# Shaping a minibinder for the ribonuclease P protein

A phenylalanine sits on a helix of the ribonuclease P protein component from Flavobacteriaceae, offering an aromatic ring on a surface rich in lysine and arginine. This is the site for a 73-residue, three-helix minibinder. All structures and binding changes described here are computed predictions, not experimental observations.

Target sequence: MKLTLGRNKKLKSKKATDQLFSSGSSMRKGPLRVVYFIESQGGEHQIGVSVGKRFFKSAVDRNRIKRLMRESYRLHQELLPVSEAVHLKAMFIYQSGKMPDYDYIESLTKKLLKELTKKVAS

Starting binder: HEETEEERFRRETLELLLRFYRQFQRARRRGDRRGMRLFLERFERLYDFADLAPAQDREARRILRRMERLVAQ

At the start, binder residues Phe20, Arg45, Leu46 and Phe49 surround that ring, target Phe21, while acidic side chains pair with target Arg54. Every substitution is made in the binder, and each variant is compared with its parent, the best design so far.

## Arg8Lys

Does it matter which basic residue sits here on helix 1? The calculation is essentially indifferent. Neither side chain makes lasting contact with the target, and the charge is conserved. Arg8 stays.

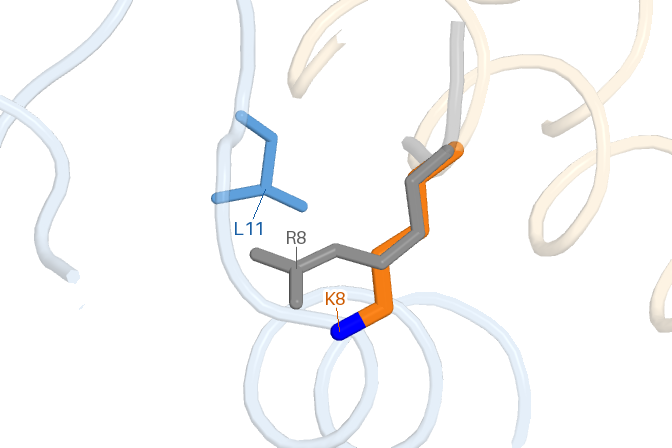
Arg8Lys, with the old side chain in gray, the new one in orange and target Leu11 in blue. These views use one predicted model apiece and draw its polar contacts as dashes; the text goes by what most predictions agree on, which may be fewer bonds.

## Arg42Gln and Leu46Val

What happens when two helix 2 side chains shrink? The pair is predicted to impair binding and is dropped. In the parent, Arg42 hydrogen-bonds to the backbone of target Ser22, and Leu46 rests against target Phe21. Shorter replacements may not reach, but the variant cannot be placed reliably, and neither substitution can be blamed alone.

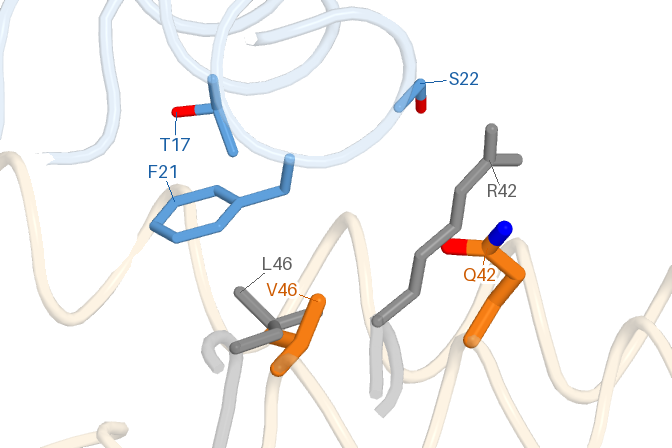
Arg42Gln and Leu46Val with target Thr17, Phe21 and Ser22.

## Phe9Asp and Arg42Val

How does an acid on helix 1 fare alongside a valine on helix 2? The calculation disfavors them, so the parent stays. Aspartate removes the ring that meets target Leu11, and valine's side chain cannot hydrogen-bond to target Ser22. Either loss could matter, though the variant's binding geometry is uncertain.

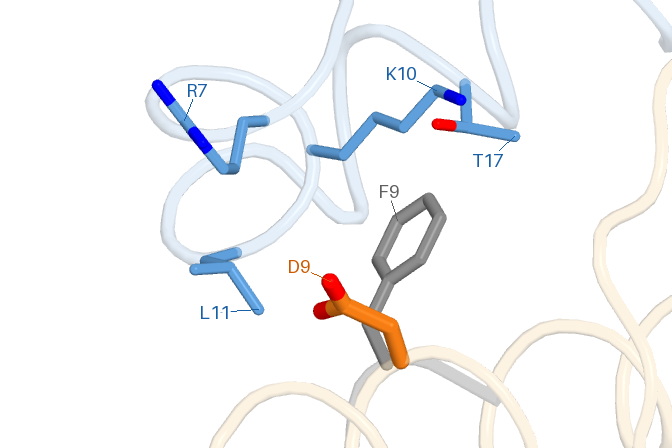
Phe9Asp, overlaid on the parent's pose, with target Arg7, Lys10, Leu11 and Thr17.

## Arg45Tyr and Leu46Met

Do tyrosine and methionine suit these neighboring helix 2 positions? Together they are predicted to impair binding, and neither is kept. Both original residues touch target Phe21. Tyrosine removes a positive charge near target Arg33, but the pair may fit poorly around the ring. With no dependable model of the complex, that remains a guess.

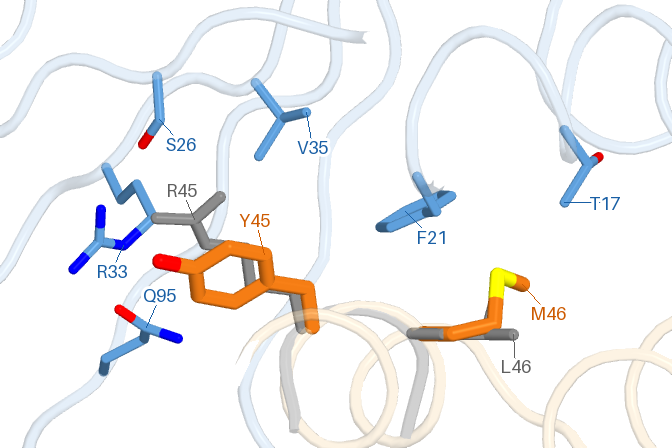
Arg45Tyr and Leu46Met, overlaid on the parent's pose, with target residues including Phe21, Arg33 and Val35.

## Glu12Gln and Tyr47Phe

What comes of removing a charge from helix 1 and a hydroxyl from helix 2? This variant is favored by the calculation and becomes the parent. Gln12 lies against target Lys14, as glutamate did, while the ring at binder position 47 goes from grazing target Lys53 to grazing Arg54. These contacts neither explain the gain nor show which substitution supplies it.

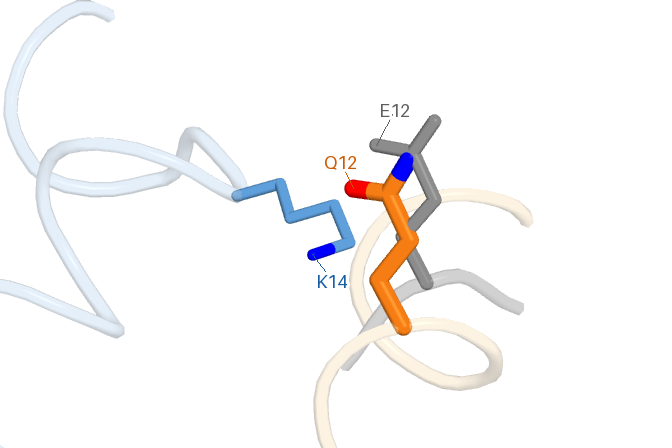
Glu12Gln beside target Lys14.

## Glu2Pro

What does proline do in the binder's opening loop? It is predicted to improve binding and is carried forward. Neither residue holds on to the target, so the effect is presumably indirect, perhaps through a stiffer backbone. Elsewhere, binder Leu46 and Phe49 now reach target Thr17 and Leu11, respectively, and the backbone of binder Phe47 hydrogen-bonds to target Lys53.

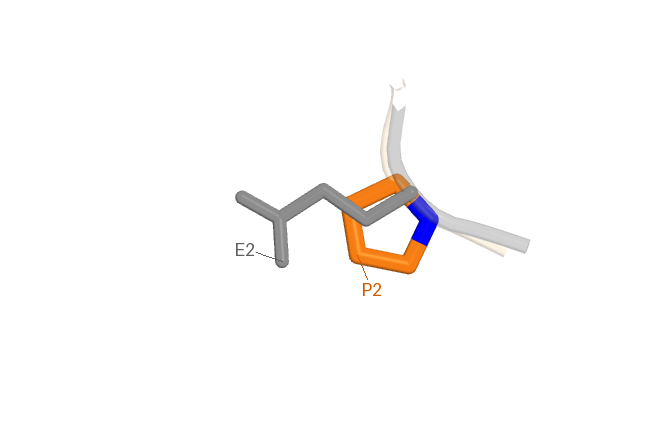
Glu2Pro, with the old binder overlaid on the new pose and no target residue close enough to draw.

## Arg30Ala

Does trimming this helix 1 arginine make a difference? Predicted binding is about the same, and Arg30 remains. Neither residue engages the target steadily, so there is probably little at stake.

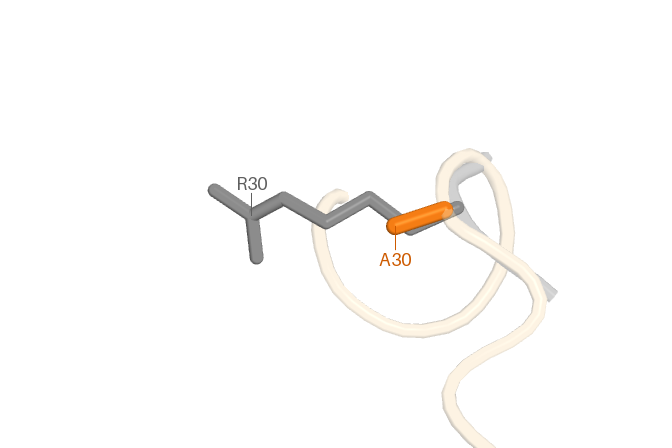
Arg30Ala, with no target residue close enough to draw.

## Arg42Asn

How does a short amide compare with arginine on helix 2? The calculation strongly disfavors it, and Arg42 stays. Arginine lies against target Phe21 and Ser22 and hydrogen-bonds to the latter's backbone, whereas asparagine only brushes Phe21. The position seems to need a long hydrogen-bond donor, which also fits the earlier glutamine and valine variants.

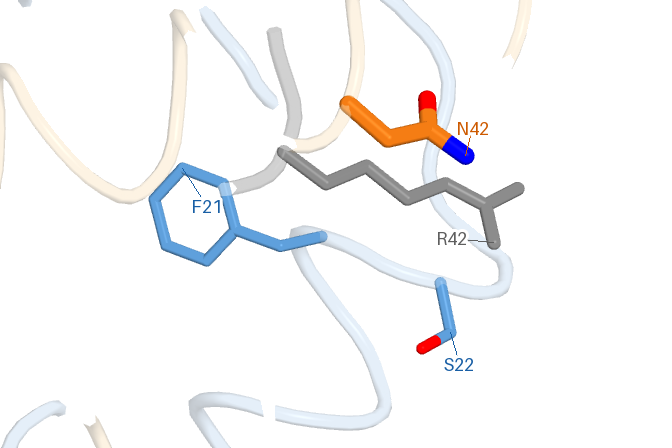
Arg42Asn with target Phe21 and Ser22.

## Phe20Leu

Can leucine stand in for this helix 1 ring? The substitution is predicted to impair binding severely and is discarded. Binder Phe20 sits against target Phe21, which leucine scarcely reaches. Being hydrophobic is apparently not enough, and the ring's length and broad face probably matter.

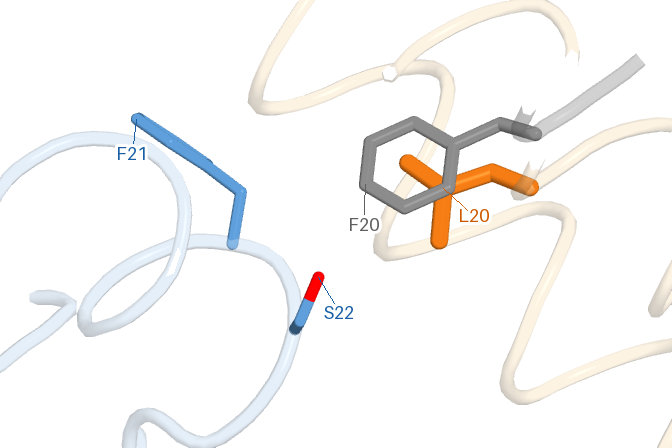
Phe20Leu with target Phe21 and Ser22.

## Arg45Asn

What about a short amide one turn along helix 2 from Arg42? It is strongly favored by the calculation, giving a new parent. Arg45 touches target Phe21, Val35 and Ile93, but holds its positive charge close to target Arg33. Asparagine keeps the Phe21 and Val35 contacts and hydrogen-bonds to target Arg33 and Gln95. Binder Glu41 also gains contact with target Arg33 and a hydrogen bond to Ser26.

Replacing repulsion with hydrogen bonds plausibly explains the gain, which comes despite the loss of salt bridges from binder Arg19 to target Asp18 and from binder Glu44 to target Arg54.

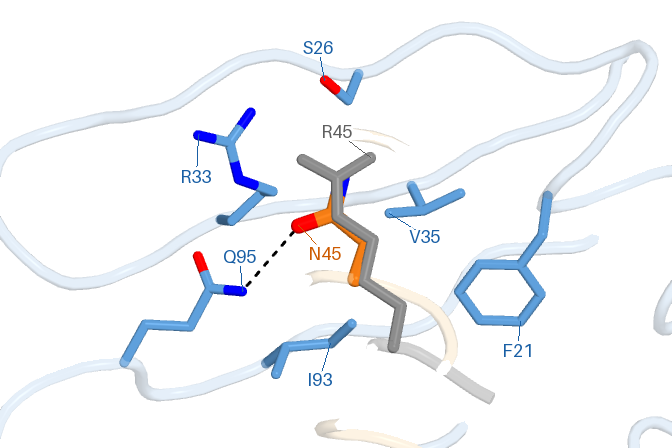
Arg45Asn among target Phe21, Ser26, Arg33, Val35, Ile93 and Gln95.

## Phe49Gln

Does an amide suit the end of helix 2? Here it is predicted to impair binding, so Phe49 stays. The ring touches target Lys12, Phe21 and Met91, while glutamine retains only Phe21. A polar group is probably a poor match for this largely greasy patch.

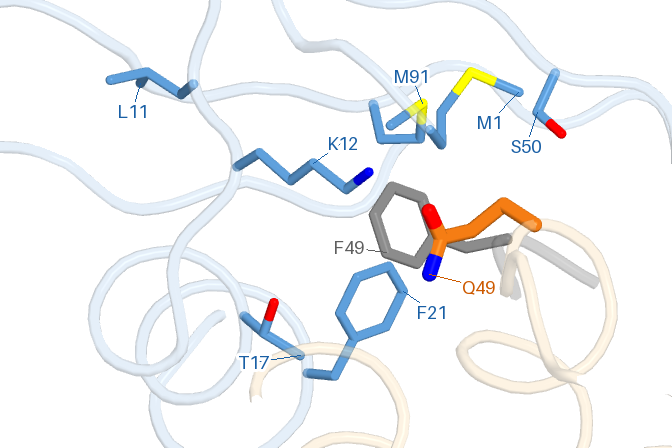
Phe49Gln with target residues including Lys12, Phe21 and Met91.

## Arg61Pro

How does proline fare within helix 3? The calculation disfavors it, leaving the parent unchanged. Arg61 leans on target Arg54, and proline loses that contact. Proline also lacks the backbone NH that a helix uses for hydrogen bonding, so distortion may contribute.

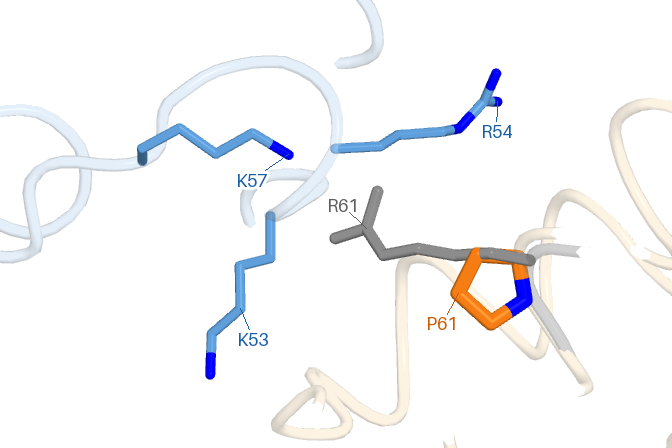
Arg61Pro with target Lys53, Arg54 and Lys57.

## Leu46Trp

What does a much larger hydrophobic residue do on helix 2? It is predicted to impair binding greatly and is not kept. Tryptophan preserves leucine's contact with target Phe21 and adds Thr17, but binder Leu16 loses target Thr17 and binder Phe9 loses target Ser13. The bulky ring may be nudging helix 1 out of place.

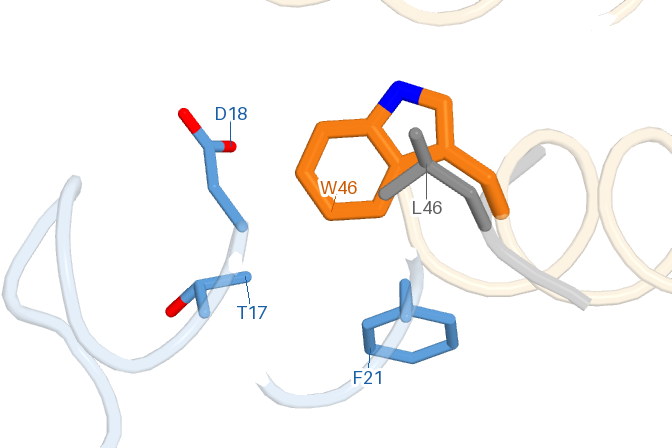
Leu46Trp with target Thr17, Asp18 and Phe21.

## Phe9Asn and Asn45Glu

What if helix 1 takes an amide and helix 2 an acid? The combination is strongly disfavored by the calculation, and the parent stands. Glu45 forms a salt bridge with target Arg33 and a hydrogen bond to Ser26, but gives up the bond to target Gln95. Asn9 touches target Lys14 instead of the ring's partners, Lys12 and Ser13. Either substitution could be responsible, and a new salt bridge evidently guarantees nothing.

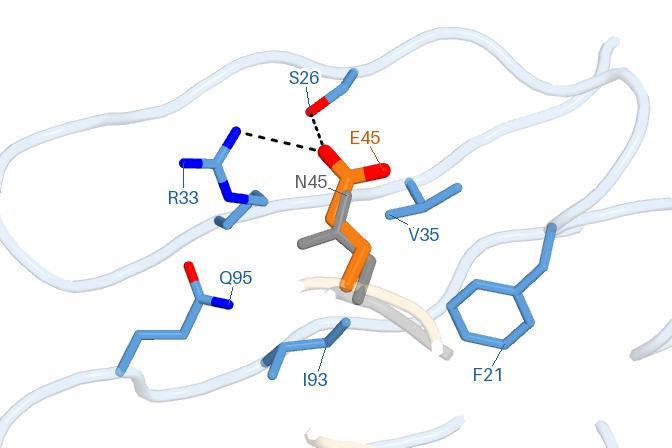
Asn45Glu with target residues including Ser26, Arg33 and Gln95.

## Arg42Lys and Phe49Leu

How do two conservative swaps on helix 2 fare? They are predicted to impair binding and are set aside. Lys42 keeps the hydrogen bond to the backbone of target Ser22. Leu49 retains target Phe21 and Met91, trading Lys12 for Leu5, Ser50 and Ile93. The cost may lie nearby: binder Asp48 loses its backbone hydrogen bond to target Ser50, and binder Asp51 its salt bridge to target Lys53. The effects of the two swaps cannot be separated.

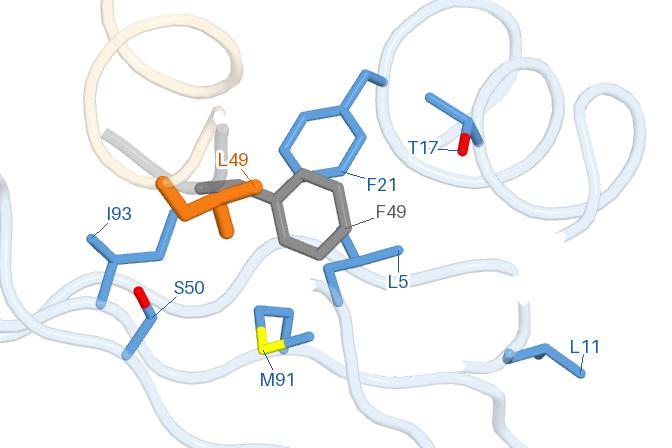
Phe49Leu with target residues including Leu5, Phe21, Ser50, Met91 and Ile93.

## Glu44Tyr

Is a ring preferable to an acid at this helix 2 position? The calculation disfavors it, so Glu44 stays. Glutamate only skims target Arg54 and Gln95, whereas tyrosine settles against Arg54. Meanwhile, binder Arg61 loses its contact with that arginine and binder Asp51 its salt bridge to target Lys53. The new packing may displace more useful interactions.

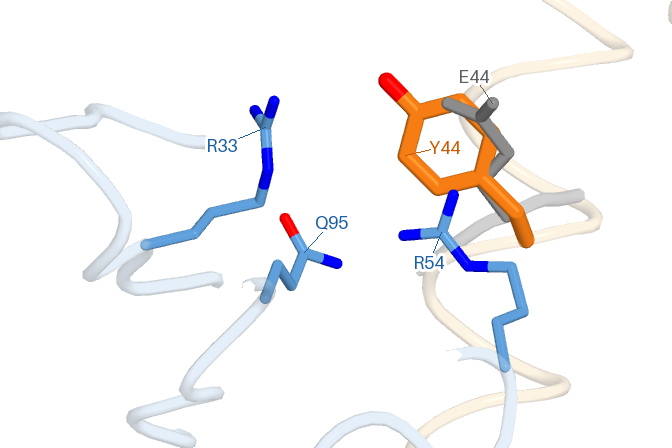
Glu44Tyr with target Arg33, Arg54 and Gln95.

## What this target wants from a binder

The best design carries Glu2Pro, Glu12Gln, Arg45Asn and Tyr47Phe. It is predicted to bind far better than the starting design, with a confidently modelled interface.

Final binder: HPETEEERFRRQTLELLLRFYRQFQRARRRGDRRGMRLFLERFENLFDFADLAPAQDREARRILRRMERLVAQ

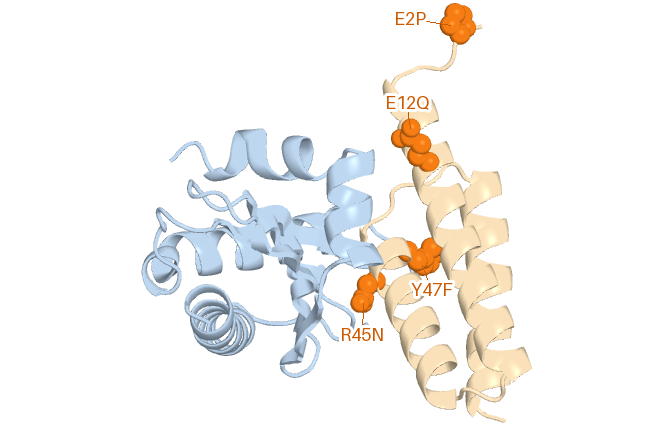
The final complex, with the target in pale blue, the binder in pale orange and the substituted side chains as orange spheres.

The predictions favor a fitted hydrophobic cluster around target Phe21: phenylalanine at binder positions 20 and 49, and leucine at 46. Beside it, they favor a long donor, binder Arg42, reaching the backbone of target Ser22, and a small neutral amide, binder Asn45, bonding to target Arg33 and Gln95.

At the target's basic loop, binder Asp48 and Glu68 pair with Arg54, and binder Asp51 with Lys53, although no variant tests these acids directly. Binder Phe9 covers target Lys12 and Ser13, but its importance is suggested only by double substitutions. Away from the interface, proline is favored in the opening loop.

The predictions argue against shortening binder residues 20 or 42, putting tryptophan at 46, making 49 polar, or facing target Arg33 with an arginine at 45. They also disfavor tyrosine at 44 and proline at 61. An added contact is best judged together with whatever its neighbors give up.